Editing a minibinder against an RNA 2',3'-cyclic phosphodiesterase

The target is an RNA 2',3'-cyclic phosphodiesterase from Halanaerobium, or possibly one domain of it.

Target sequence: MRLFIAVDINNRSKKFIKKKLKILKSELNADFKWVKKENWHLTLKFIGEASEIDKKNLIETLKNIEFNSKGQYINFDKLGAFPEFKRAKVLYLALNKGENILKTIHKRLETETAKYDFERDNRDYIPHLTLGRAKNKNSSISDKFKSQNFVNIYAKIESITLYQSKLKKEGPEYIKLFSI

Its site combines a helix bearing R12, K15, F16 and K19 with strands bearing G71, Q72, Y73, K97, Y154 and K156, so aromatic rings lie among positive charges.

The starting binder, 74 residues long: QDDDSDEELETLNKVISAIFDYFESNGLGGLVDLINALANKVDSMSGEERRKVLEAFEAGGAEEAISELIRMLQ

This is the structural model for those sequences.
Amino acid sequence: MRLFIAVDINNRSKKFIKKKLKILKSELNADFKWVKKENWHLTLKFIGEASEIDKKNLIETLKNIEFNSKGQYINFDKLGAFPEFKRAKVLYLALNKGENILKTIHKRLETETAKYDFERDNRDYIPHLTLGRAKNKNSSISDKFKSQNFVNIYAKIESITLYQSKLKKEGPEYIKLFSI
Amino acid sequence: QDDDSDEELETLNKVISAIFDYFESNGLGGLVDLINALANKVDSMSGEERRKVLEAFEAGGAEEAISELIRMLQ
């Protein structure tokens, strides 16, 4: 089973993002497959292919992790693109306030899951909310969206969840396995 | 929770943003627990509380809205 751990934001925050995204989509000449509102999250750690034992160990890790930021607000202040706007594979909302909250939880998860021999991610962790992914090839996004502040969204941290991801024709389906 | 209209949702977000901006501008951004309590009250309030806070915000901006919210948290 394919697993990942993520921060969830509350439904009011998602509704507001949806409203802003509607305006944004009308201004983009974009060839993206957009992530559904119910699938929006901020990834803390990707696990990948995992056993039932791995799942149990991850749930135990979450039960024992300190989560003091439940109900705190984070701020999305701009659009970002991976790897870059000219060759965007992923379009996302970037954090201003709350980046350190997510980085702290990520670092703790890296340490605690390493005790169960889960692989560490050696890449820099960039907290973000994925909005969409390029369909068949990279999409070029105008640099005007890089310098414009189309977003100033305060979102409320609701939970940390262990998700199972199942790939479907319409896109991924996320199943909540355990939340704190 | 609430069936907020698009206009109400936009206004609530402006109030929350203004709270954070007010505390940051006054060098009080370190009062994290207070700031989040105020923002959470904005997020959870409805009816008469919402009307009072929104009227205060329109009349006197972040300062008046924060004053009203503090009264509600007492």

Binder helix 1 runs across target F16, Y73 and Y154, while helix 2 hydrogen bonds to the strands and forms salt bridges with target R12 and K156. All structures and outcomes here are predictions, and experiments might show otherwise. Each candidate edits the reference, meaning the best binder so far, and is ranked against it.

N13L+N40W ranks lower than the starting design. In the reference, binder N13 on helix 1 rests against target F16, and binder N40 on helix 2 hydrogen bonds to target K156 and the G71 backbone. Both edits trade a polar amide for a hydrophobic group, which may cost hydrogen bonds, but the candidate has no reliable pose to confirm this.

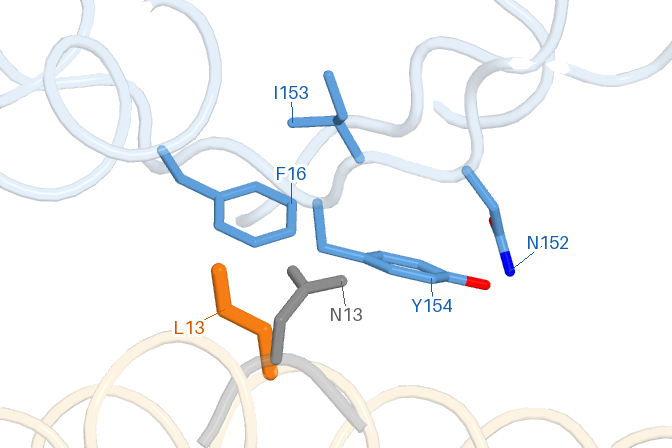
N13L laid onto the reference pose near target F16, N152, I153 and Y154, with the old side chain gray, the new one orange and target residues blue. Here and below, any dashes link polar atoms that lie close in one sampled model; the description keeps to bonds found in a majority of the models.

S17A+D21S, both on helix 1, ranks higher and becomes the reference. Alanine keeps serine's packing against target Y154 but gives up its hydrogen bond to target N152, and binder position 21 loses a faint contact with that same tyrosine. Helix 2 contacts also shift: binder N40 engages target Y73, while binder D43 loses its salt bridge to target K156. Alanine may suit a helix facing an aromatic ring, though neither edit can be credited alone.

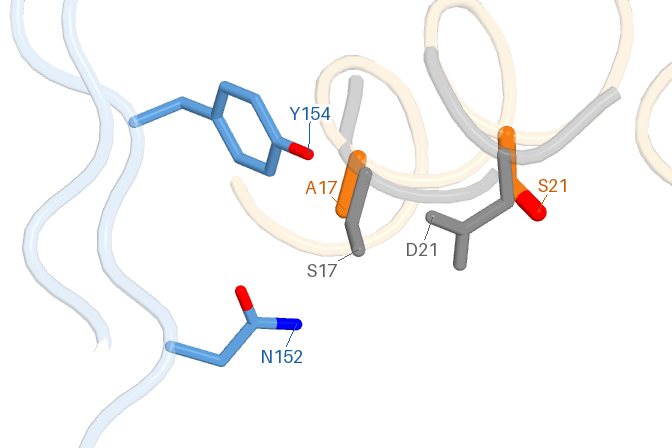
S17A+D21S beside target N152 and Y154.

L9R+F20Y ranks far lower. Binder L9 on helix 1 had lain against target K15, and binder F20 against target Y73, K97 and Y154; the candidate cannot be placed with confidence. Arginine may be repelled by the basic target helix, and tyrosine's hydroxyl may fit poorly among the rings.

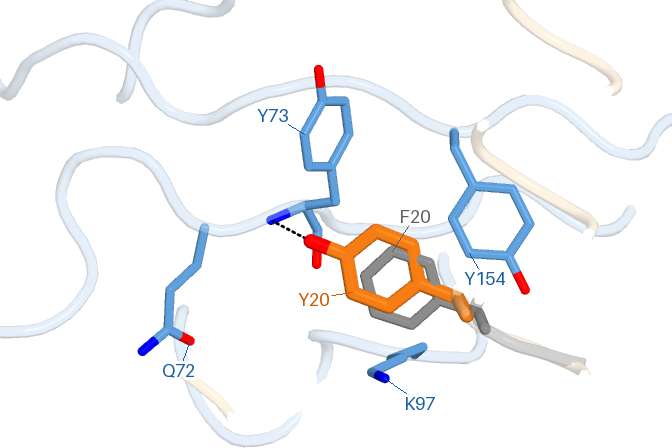
F20Y with target Q72, Y73, K97 and Y154.

With A17F+F20I, the design ranks far lower. Both original side chains touch target Y154, and no dependable pose emerges for their replacements. Adding a ring at one position while removing one a turn away plausibly spoils the fit around that tyrosine.

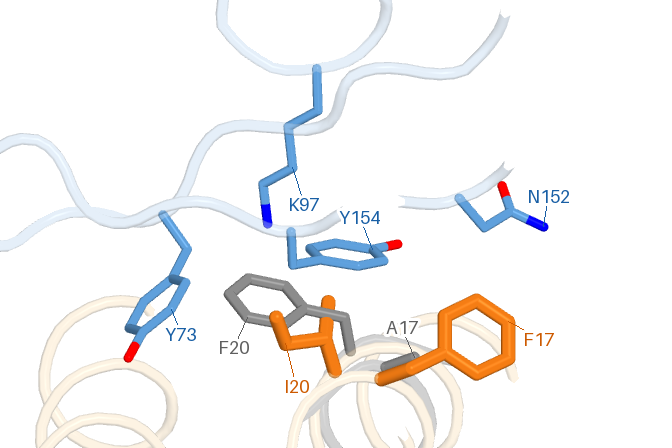
A17F+F20I near target Y73, K97, N152 and Y154.

F20W+D43M also ranks far lower. Tryptophan enlarges the binder's ring, while methionine cannot keep the salt bridge from binder D43 to target R12. The binding arrangement is uncertain, so the cause remains open.

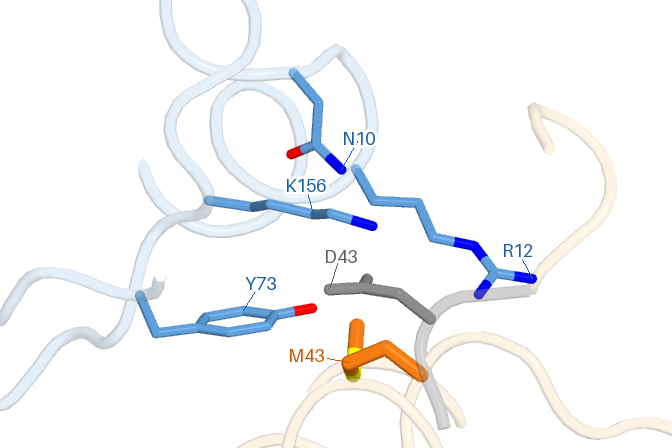
D43M with target N10, R12, Y73 and K156.

On helix 2, N40F+D43Q ranks far lower. Phenylalanine lacks the amide with which binder N40 can bond to target G71 and K156, and glutamine removes the charge facing target R12. Either might matter, but there is no trustworthy pose to inspect.

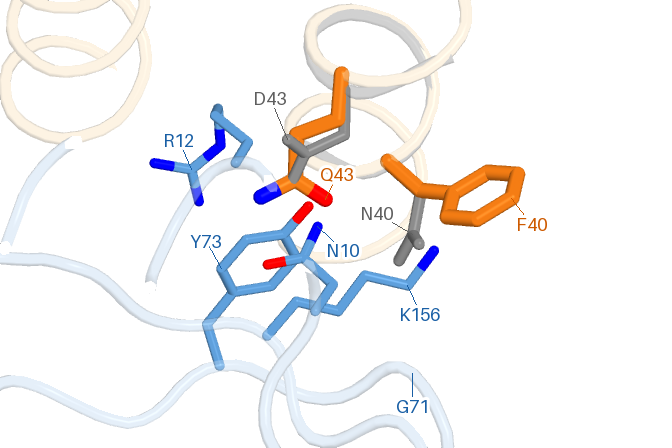
N40F+D43Q laid onto the reference pose near target R12, G71, Y73 and K156.

D43A alone ranks far higher and is carried forward. Aspartate had packed against target R12 and Y73, with a salt bridge to the first and a hydrogen bond to the second. Alanine makes only a backbone hydrogen bond to target R12. Elsewhere, binder D4 now forms a salt bridge with that arginine, binder L9 reaches target F16, and binder N36 regains an original hydrogen bond to the target Y73 backbone as binder A39 and N40 lose their bonds to that residue. A small side chain may let the helices settle more favorably, outweighing the contacts it surrenders.

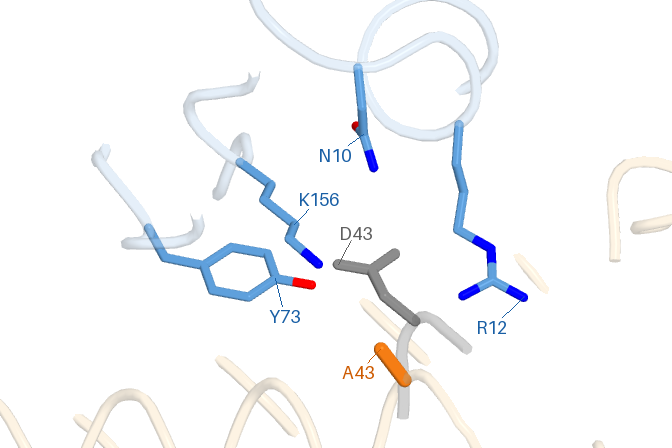
D43A beside target N10, R12, Y73 and K156.

Against this reference, L9F+I16L ranks far lower. Binder L9 had contacted target K15 and F16, and binder I16 target Y73 and Y154; the new contacts cannot be reliably assigned. Both edits stay hydrophobic, suggesting that shape matters at one or both positions.

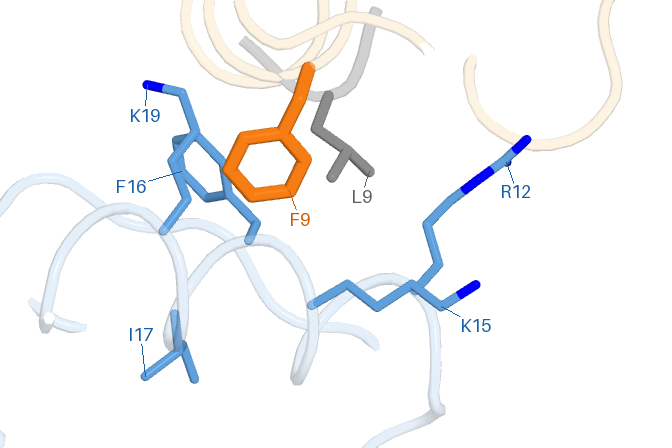
L9F laid onto the reference pose near target R12, K15, F16 and K19.

K14Q, on helix 1, ranks lower. Neither side chain holds a stable contact with the target, and binder L9 even gains packing against target R12. The contacts do not explain this result.

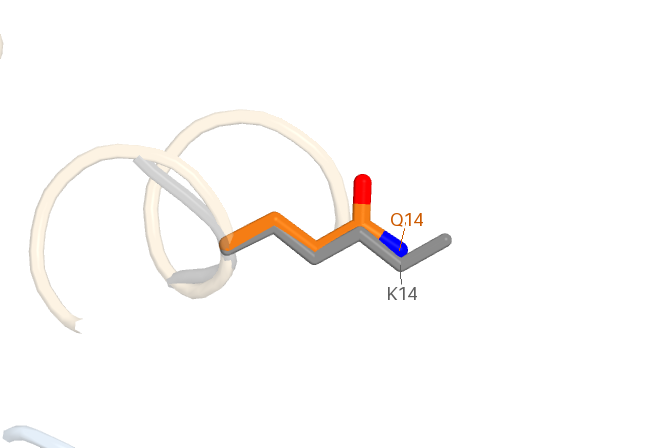
K14Q, with no target residue close enough to draw.

The pair D4G+D6G ranks far lower. Binder position 4, in the opening loop, loses its salt bridge to target R12, and position 6 on helix 1 goes from packing against target K19 to grazing it. Binder D3 picks up a salt bridge with target K15, but lost negative charge and glycine's flexibility may outweigh that.

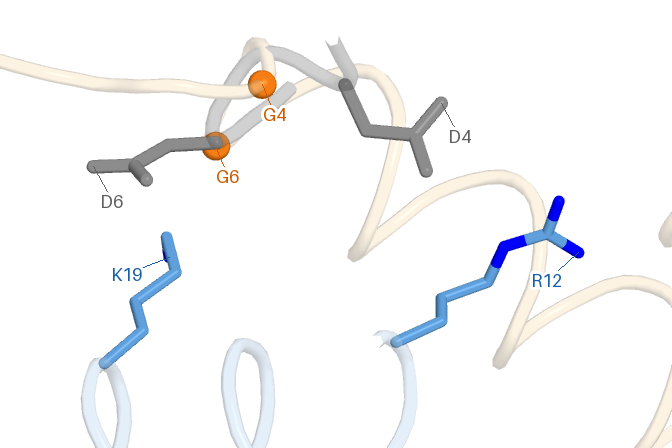
D4G+D6G with target R12 and K19.

D4R+N36Q likewise ranks far lower. Glutamine keeps asparagine's contact with target Q72 and its bond to the target Y73 backbone, adding packing against that tyrosine. Arginine replaces the salt bridge to target R12 with a like charge. Repulsion seems the likelier cause, even though binder D2 now pairs with target R12.

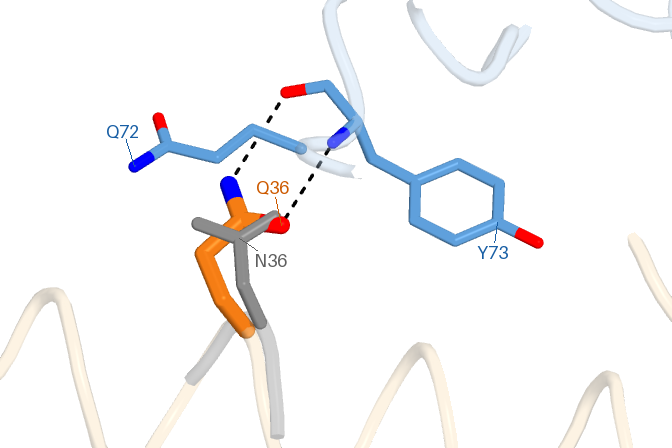
N36Q beside target Q72 and Y73.

V32T+A56L ranks higher, and both edits join the reference. On helix 2, threonine only brushes target Q72, as valine did, while binder position 56 on helix 3 has no lasting target contact before or after. The contacts leave the gain unexplained, though an effect within the binder's own fold is possible.

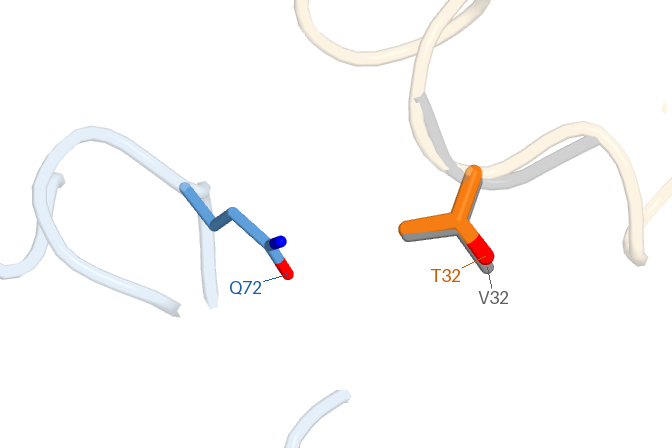
V32T next to target Q72.

D3Q leaves the ranking essentially unchanged, so the reference stays. This loop position goes from no consistent contact to a glancing one with target K15, which suggests it contributes little.

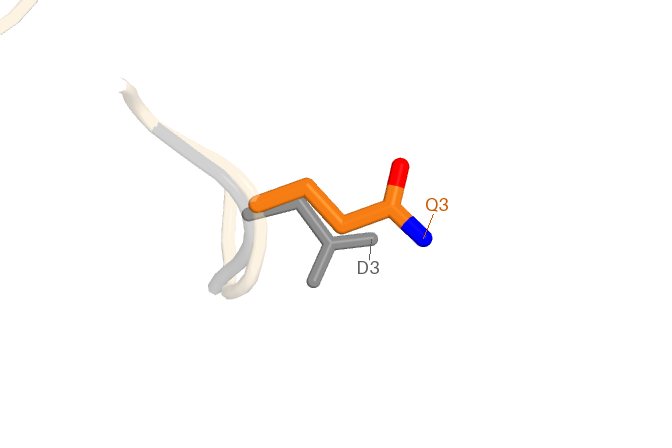
D3Q, with no target residue near enough to show.

For F20I+R50Y, the ranking is far lower. Isoleucine retains contact with target K97 and Y154 but loses target Y73. On helix 3, tyrosine removes a positive charge near target R12 and scarcely touches that residue. Relieving repulsion would be expected to help, so the missing phenylalanine ring is the stronger suspect.

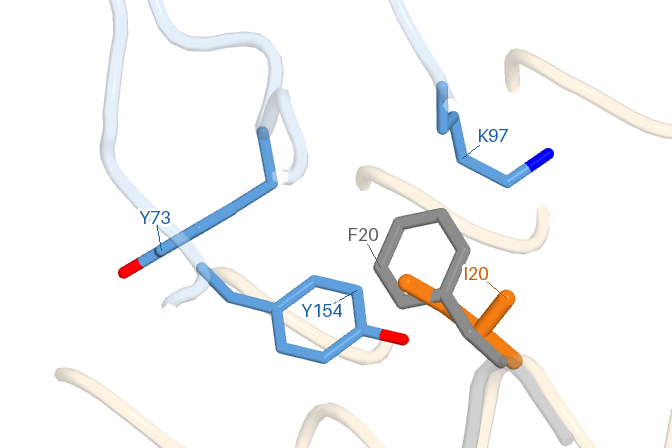
F20I with target Y73, K97 and Y154.

A43L ranks far lower. Leucine keeps the backbone hydrogen bond and adds packing against target R12 and K156, yet binder Q1 loses contact with target R12, and binder E10 with target F16. Alanine outranks both aspartate and leucine in single edits, suggesting that bulk here disturbs the wider interface.

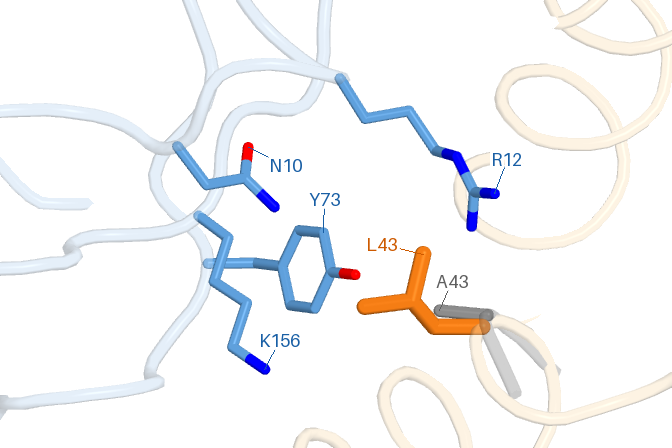
A43L beside target N10, R12, Y73 and K156.

Q1L+L9D ranks lower. The binder's first residue lets go of target R12. Aspartate at position 9 keeps contact with target F16 and trades packing against target K15 for salt bridges to target R12 and K19. Binder D6 also pairs with target K19, but binder D4 and E10 lose their bridges to these same partners. The new pairs may largely displace existing ones.

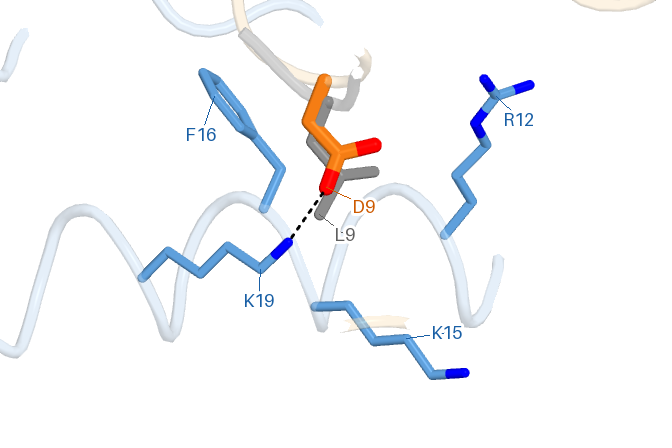
L9D with target R12, K15, F16 and K19.

L9D+F20M ranks far lower. Aspartate brings a similar reshuffling of salt bridges, and methionine, like isoleucine, touches target K97 and Y154 but misses target Y73. The steeper drop than with Q1L+L9D hints again at the value of binder F20, although no candidate isolates it.

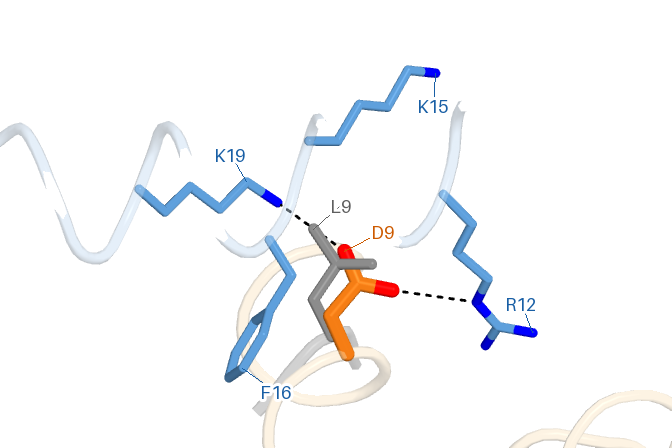
L9D in this candidate, near target R12, K15, F16 and K19.

The best design carries S17A+D21S+V32T+D43A+A56L. It ranks far higher than the start, and its interface is confidently predicted.

Final sequence: QDDDSDEELETLNKVIAAIFSYFESNGLGGLTDLINALANKVASMSGEERRKVLELFEAGGAEEAISELIRMLQ

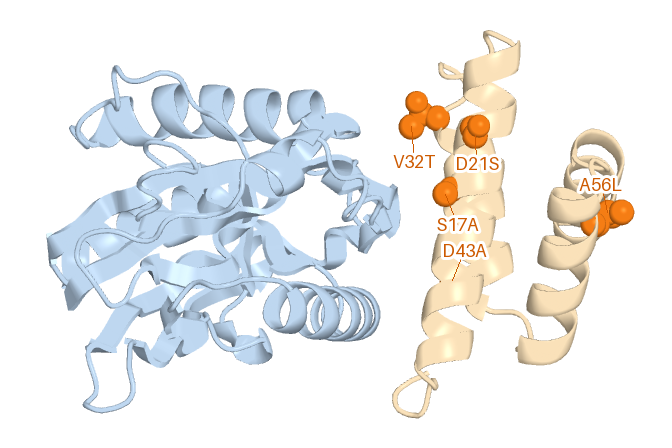
The final complex, with the target pale blue, the binder pale orange and side chains that differ from the start as orange spheres.

The predictions favor a closely fitted hydrophobic face on helix 1: binder L9 against target K15 and F16, binder I16 and a small A17 against target Y154, and binder F20 spanning target Y73, K97 and Y154. Around it, they favor keeping the amides of binder N13, N36 and N40, which hydrogen bond to the target backbone, and the acids of binder D4 and E10, which pair with target R12 and K19. Most of this evidence comes from paired edits or modelled contacts alone.

The clearest predicted preference is for alanine at binder position 43. Avoid bulk there, and be wary of replacing binder F20, putting rings at binder position 40, or presenting glycines or positive charges to the basic target helix. An added contact is worth judging by what it displaces elsewhere.